# A helical minibinder against a DUF2442 domain

A tryptophan in a loop marked the site on the target, a DUF2442 domain-containing protein from Suipraeoptans intestinalis. Nearby lay a strand arginine, several acidic side chains and the target's N-terminal segment. The 91-residue starting binder met this surface with its first two helices.

Target sequence: MYMVFHHAAKELRLLGEGVLEVDFVNGERRRYDMKVLIPKIPCMKRLIEEEDFFQKGVLSPAGWGIRWDDEVDTDIEEIYVNGVAI

Starting binder sequence: ELSLEERKQRFIYRTFSLIREHKELLRKLREYKENASSEVKKKISRKRIRLFSIEDALDYAILANDDEKFAEGAKALKKAIEKTEKFLDEN

Structure prediction before any mutation:
Amino acid sequence: MYMVFHHAAKELRLLGEGVLEVDFVNGERRRYDMKVLIPKIPCMKRLIEEEDFFQKGVLSPAGWGIRWDDEVDTDIEEIYVNGVAI
Amino acid sequence: ELSLEERKQRFIYRTFSLIREHKELLRKLREYKENASSEVKKKISRKRIRLFSIEDALDYAILANDDEKFAEGAKALKKAIEKTEKFLDEN
């Protein structure tokens, strides 16, 4: 089996206005603005438009995604690949 | 004794392709919901809840360093993915 490591997250910080940061197990960090997904995934608007909703985001137990509710979530790989290295 | 980060890496290393399939399926379900009937939307929501529930079980197995529970969760996830993909093919 070819082993390509999925980048597991160890910590999430929700900065507000759709902006978040993720610390990865491998020591890398990314900053990501969830608003960039809105054109492709309209339900992501809720992160900006609903009061206090963004701050409800939690890192999934295995560190492979961020979940806000049963409709709004994102893959941690999106943040690793498309986030800004910090 | 392995740290939490080391346990996560160890288990993810063993099941990376399954984890990828799981995340892609969650995305597909969200996309299908956009144009689905009210009844199909309910079925999609239940499938997403099931998939997240299995994901949670895998994380608890990682925390407990429990290979048997992890293997059970991985089997359950693979089966749930297969059932859900079949559902999408039929609807």

All structures and outcomes were computed, and none was measured in an assay. Each mutant was compared with the parent sequence, meaning the best design up to that point. Residues belong to the binder unless marked as the target's.

## Helix 2 and the target's tryptophan loop

Tyr60Asn came out ahead in the prediction and became the parent sequence. Neither side chain at this helix 2 position held a steady contact with the target. Phe52 newly packed against target Asp70, but the contacts offered no clear explanation for the gain.

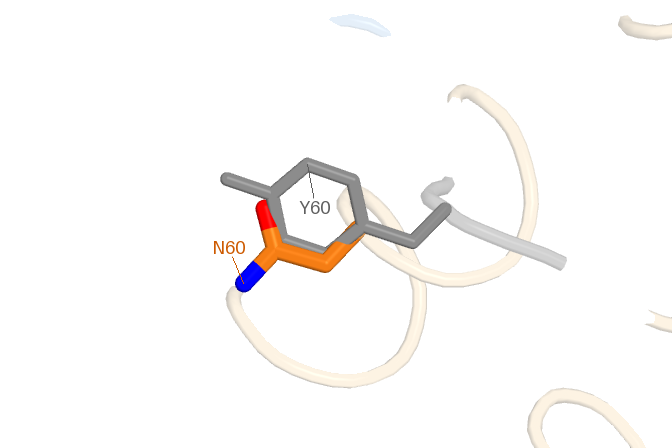
Tyr60Asn, with the old side chain gray and the new one orange; target residues, blue in the close-ups, are too distant to be drawn here. Dashes in these pictures mark polar contacts in a single prediction; the discussion ignores those that don't recur across predictions.

Asp56Glu with Leu63Ile, both in helix 2, fell behind. Asp56 had formed a salt bridge with target Arg67, which the longer glutamate failed to keep despite its identical charge. The β-branched isoleucine only grazed target Pro61, where leucine had packed. Either loss could have been responsible.

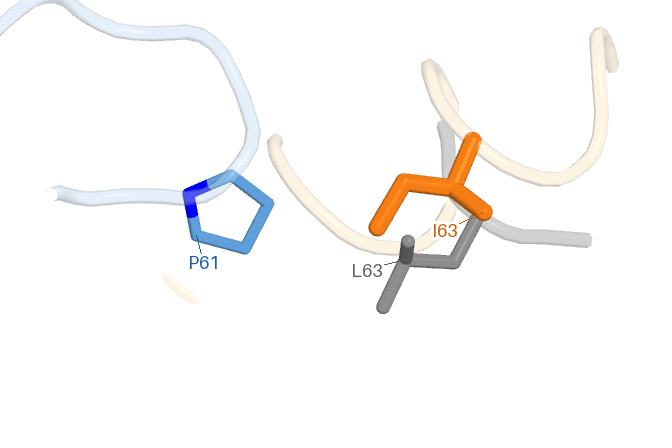
Leu63Ile beside target Pro61.

Glu55Leu finished far behind, and the complex could no longer be modelled with confidence. Leucine could not replace the salt bridge from Glu55 to target Arg67, which suggested that this helix 2 position needed its carboxylate.

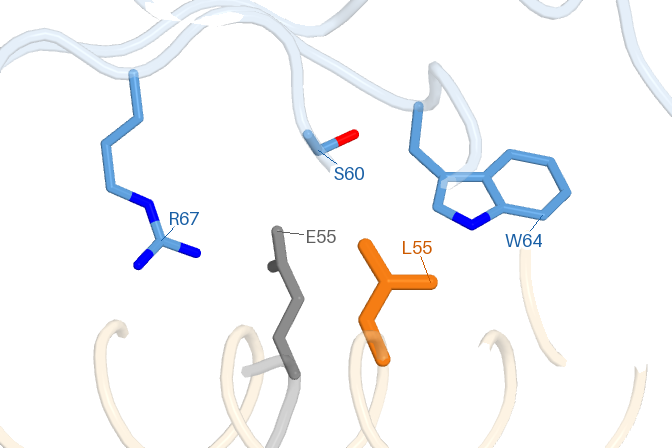
Glu55Leu with target Ser60, Trp64 and Arg67.

## The two helices across the site

Gln9Leu in helix 1, combined with Asp56Glu, came out behind and gave no reliable binding arrangement. In the parent sequence, Gln9 had rested on target Val25 and Asp56 had paired with target Arg67. Asp56Glu was thus common to two setbacks, although it was never tested alone.

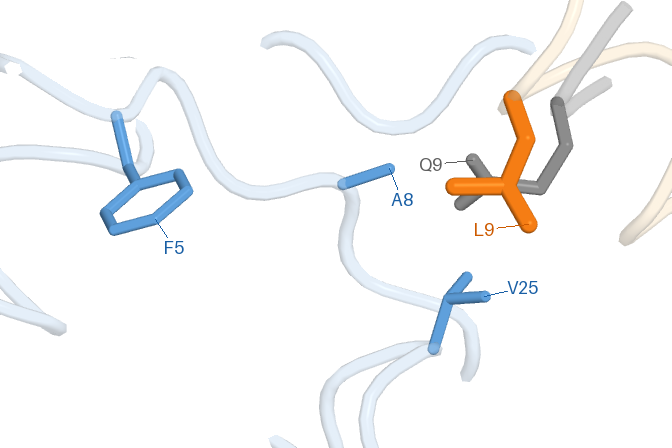
Gln9Leu with target Phe5, Ala8 and Val25.

The prediction placed Lys33Arg with Asp59Asn behind the parent sequence. In helix 1, Arg33 traded the lysine's salt bridge with target Glu71 for packing and a hydrogen bond to that residue's backbone. In helix 2, the neutral Asn59 stayed against target Pro61 but lost the aspartate's hydrogen bond to the backbone of target Ala62.

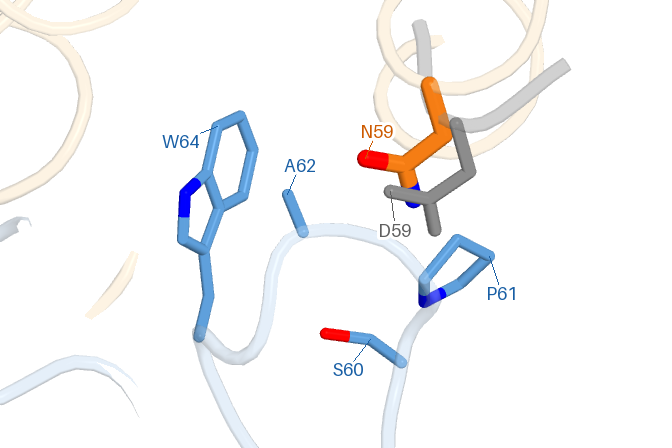
Asp59Asn with target Ser60, Pro61, Ala62 and Trp64.

Lys8Arg with Asp59Glu came out far ahead, and both substitutions were carried forward. The binder shifted on the target, and Arg8 in helix 1 gave up the lysine's hydrogen bond to the backbone of target Pro61. Glu59 kept the aspartate's contacts while adding a hydrogen bond to target Ser60, packing against target Ser60, Ala62 and Trp64, and a salt bridge to target Arg67. Its extra methylene plausibly let the carboxylate reach both loop and arginine, though this pair alone could not assign the credit.

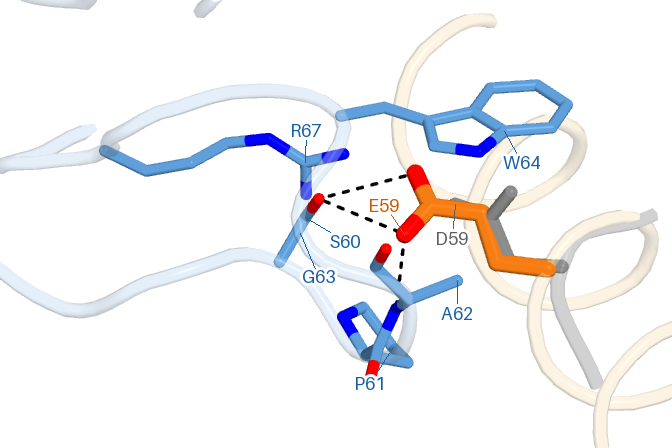
Asp59Glu, with the old binder superposed on the new pose, among target Ser60, Pro61, Ala62, Gly63, Trp64 and Arg67.

Glu59Lys with Asp67Arg landed far behind, with no dependable model of the complex. Asp67, in helix 3, had made no lasting target contact. The likelier cause was Lys59, which replaced a hydrogen-bond acceptor with a positive charge near target Arg67.

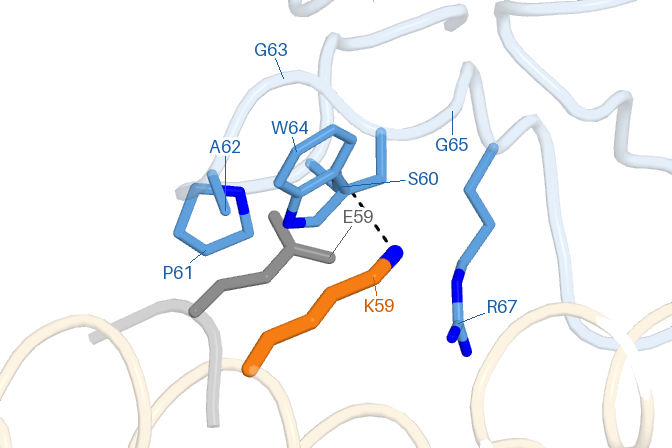
Glu59Lys with the target loop from Ser60 to Gly65 and target Arg67.

## The target's acidic patch

Arg48Tyr came out far behind in the prediction. From helix 2, the arginine had formed a salt bridge with target Asp73 and a hydrogen bond to the backbone of target Asp70, whereas tyrosine merely packed against Asp70. The binder moved, and Arg30 lost its hydrogen bond to the backbone of target Asp73. An uncharged ring was apparently a poor match for this acidic surface.

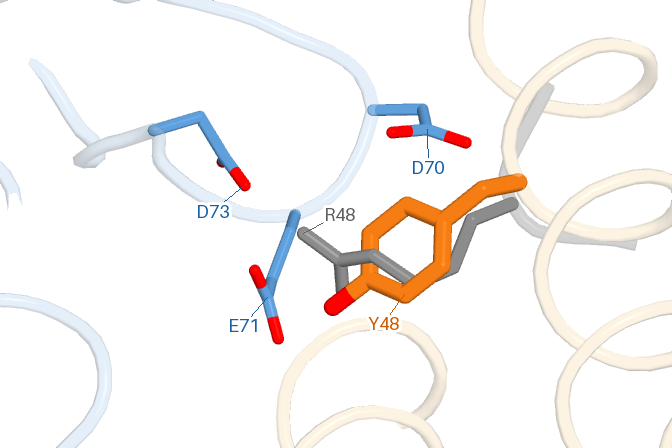
Arg48Tyr with target Asp70, Glu71 and Asp73.

## Helix 1, the target's N-terminus and Trp64

Leu4Thr, Thr15Ser and Phe16Val together moved ahead, giving the next parent sequence. Position 4 had no steady contact before or after, Ser15 lost the threonine's faint touch on target Met3, and Val16 only brushed target Phe5, against which phenylalanine had packed. Meanwhile Glu5, Glu6 and Gln9 all gained packing against target Tyr2. Smaller side chains may have let the target's N-terminus settle along helix 1, but no single substitution could be credited.

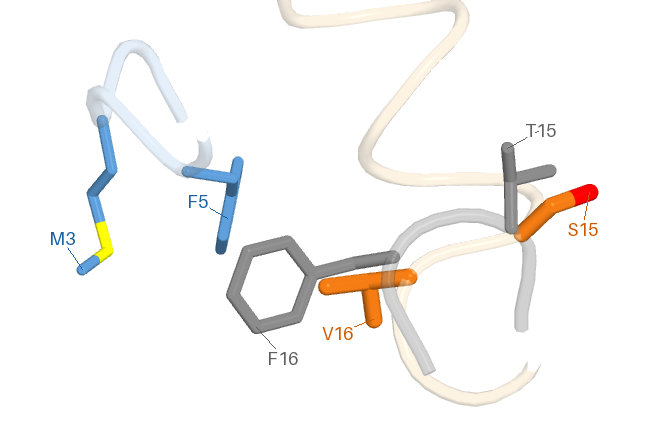
Phe16Val and Thr15Ser with target Met3 and Phe5.

Ile19Ala with Glu34Val, both in helix 1, dropped far behind. Ile19 had packed on target Trp64 and Glu34 on target Pro42, and neither smaller replacement held its contact. The packing against target Tyr2 also disappeared.

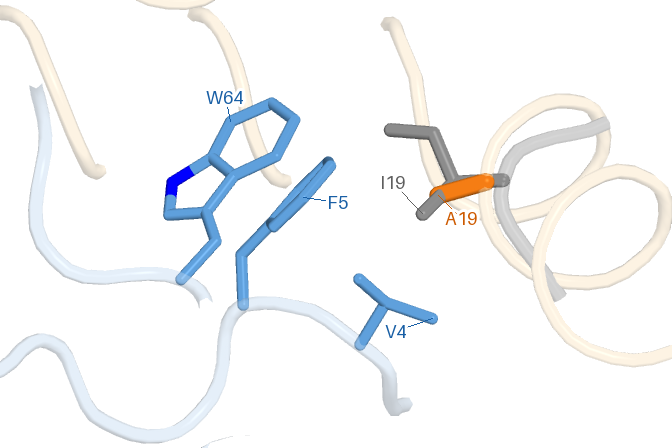
Ile19Ala with target Val4, Phe5 and Trp64.

Ile19Ala alone also came out far behind, so it was sufficient for a large loss. Alanine scarcely reached target Trp64, and Glu5 and Glu6 again left target Tyr2. The indole ring seemed to need a larger hydrophobic partner than a methyl group.

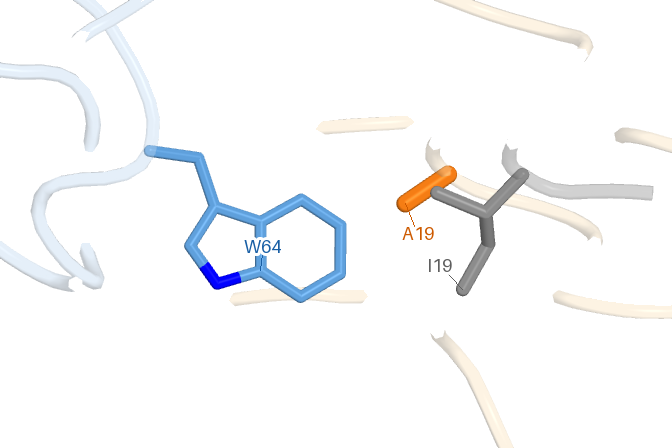
Ile19Ala beside target Trp64.

With Glu5Lys, the mutant fell behind. Glutamate had packed against target Tyr2 and Val25, while lysine made no persistent contact, and Glu6 and Gln9 lost Tyr2 as well. No salt bridge had been involved, so disturbed packing at the start of helix 1 was a plausible cause.

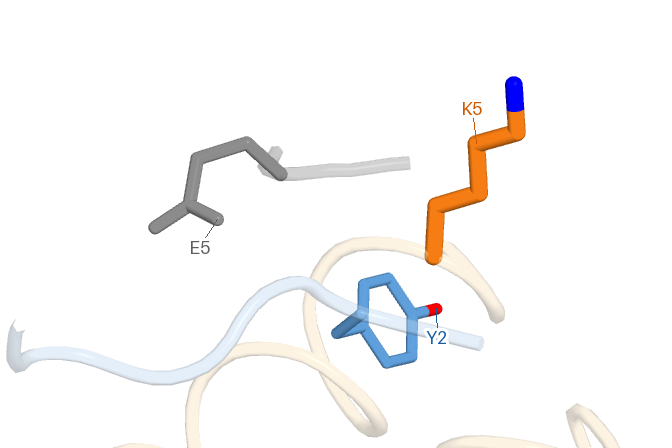
Glu5Lys, with the old binder superposed on the new pose, beside target Tyr2.

Arg20Thr came out level with the parent sequence and was not retained. Arg20 had paired with target Asp75 in the starting design, but Lys23 had since taken that partner. Neither arginine nor threonine now engaged the target steadily, consistent with the neutral result.

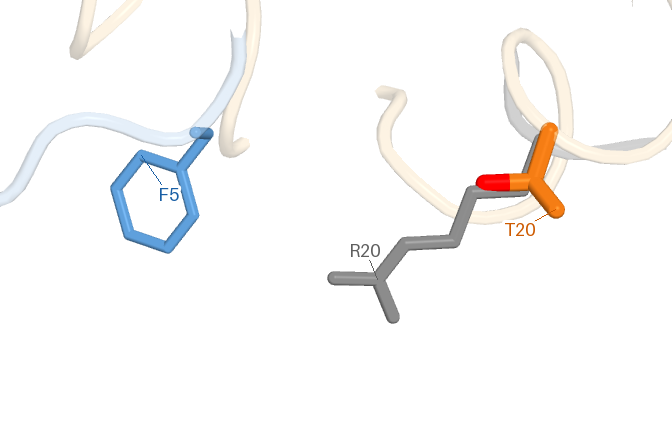
Arg20Thr near target Phe5.

## The target's Arg67 and Glu71

Glu59Tyr came out far behind in the prediction. Tyrosine still packed on target Pro61 and Ala62, but it lost the hydrogen bonds to target Ser60 and the backbone of Ala62 and Gly63, along with the salt bridge to target Arg67. Aromatic bulk apparently could not stand in for that polar network.

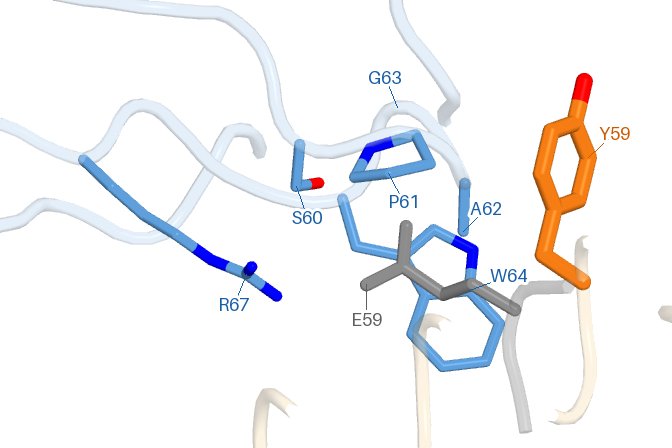
Glu59Tyr with target Ser60 through Trp64 and Arg67.

The combination of Ile19Ala, Arg20Thr and Lys33Arg ended far behind. Arg33 preserved the salt bridge to target Glu71, and position 20 remained unengaged. Both Ala19 and Ile12 lost contact with target Trp64, which again pointed to the shortened side chain at position 19.

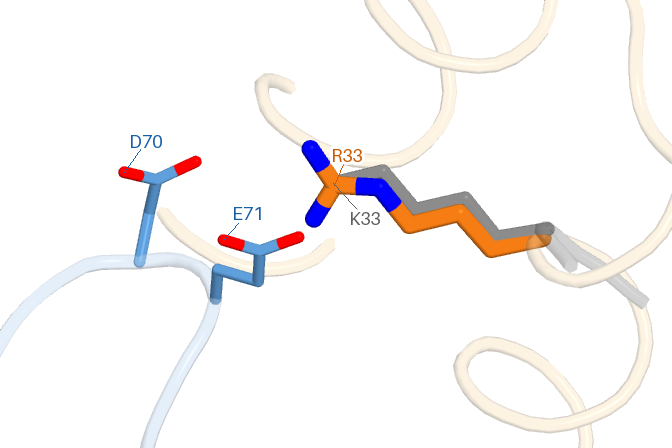
Lys33Arg with target Asp70 and Glu71.

Glu59Ile fell far behind, leaving the binder's placement uncertain. The branched hydrocarbon side chain could neither accept hydrogen bonds from the target loop nor pair with target Arg67, a likely reason for the loss.

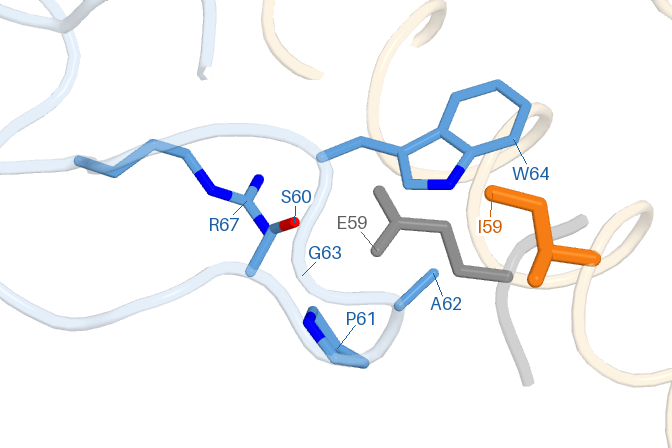
Glu59Ile with target Ser60 through Trp64 and Arg67.

Arg20Thr with Lys33Arg roughly tied with the parent sequence, which was kept. Thr20 made no steady contact, while Arg33 retained the salt bridge with target Glu71 and added packing against it. This tolerance implicated Ile19Ala in the loss seen when all three were combined.

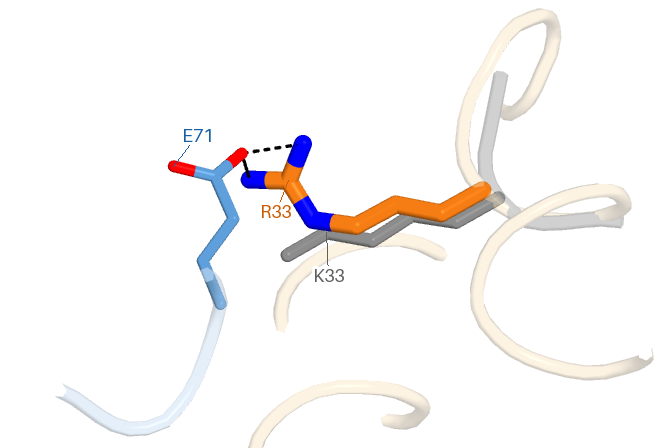
Lys33Arg beside target Glu71.

Glu59Asp, a return to the starting residue, came out far behind. Aspartate kept only the packing on target Pro61, without the loop hydrogen bonds or the salt bridge to target Arg67, and helix 1 lost its packing on target Tyr2. Because the charge was unchanged, reach appeared decisive, supporting Asp59Glu as the main source of the earlier large gain.

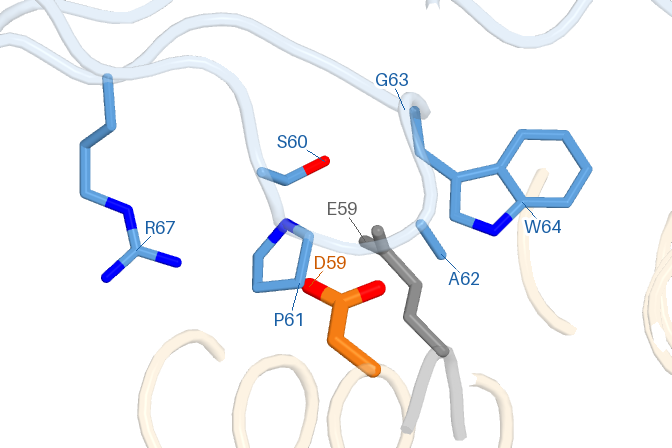
Glu59Asp with target Ser60 through Trp64 and Arg67.

## The whole interface

The best design carried Leu4Thr, Lys8Arg, Thr15Ser, Phe16Val, Asp59Glu and Tyr60Asn. It came out far ahead of the starting binder in the prediction, with a confidently modelled interface.

Final binder sequence: ELSTEERRQRFIYRSVSLIREHKELLRKLREYKENASSEVKKKISRKRIRLFSIEDALENAILANDDEKFAEGAKALKKAIEKTEKFLDEN

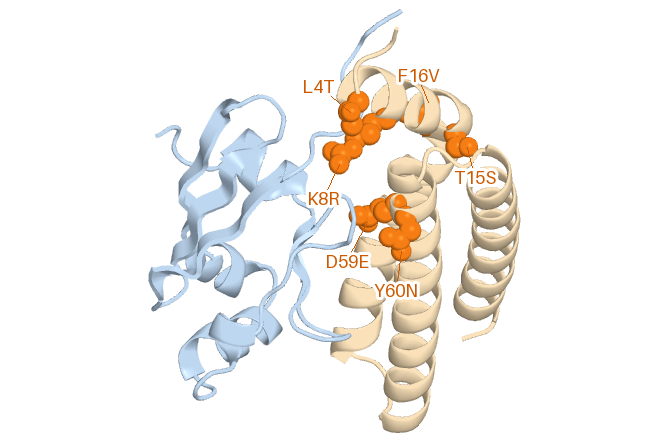
The final complex, with the target pale blue, the binder pale orange and side chains that differ from the start as orange spheres.

The predictions most clearly favored glutamate at position 59, long enough to hydrogen-bond to the target's tryptophan loop and pair with target Arg67. Shorter, aromatic and aliphatic replacements all fared much worse, as did a mutant containing lysine there. They also favored Glu55 against the same arginine and, less certainly, aspartate over glutamate at position 56.

Target Trp64 called for a substantial hydrophobic side chain at position 19, isoleucine rather than alanine. The acidic patch favored Arg48 over tyrosine and accepted lysine or arginine at position 33, while Arg30 and Lys23 supplied further, untested salt bridges to target Asp73 and Asp75. Near target Tyr2, the predictions preferred Glu5 to lysine, and smaller residues at positions 4, 15 and 16 as a group. Position 20 tolerated threonine. The changes to avoid were those that removed charged partners from target Arg67 or Asp73, or thinned the packing on target Trp64.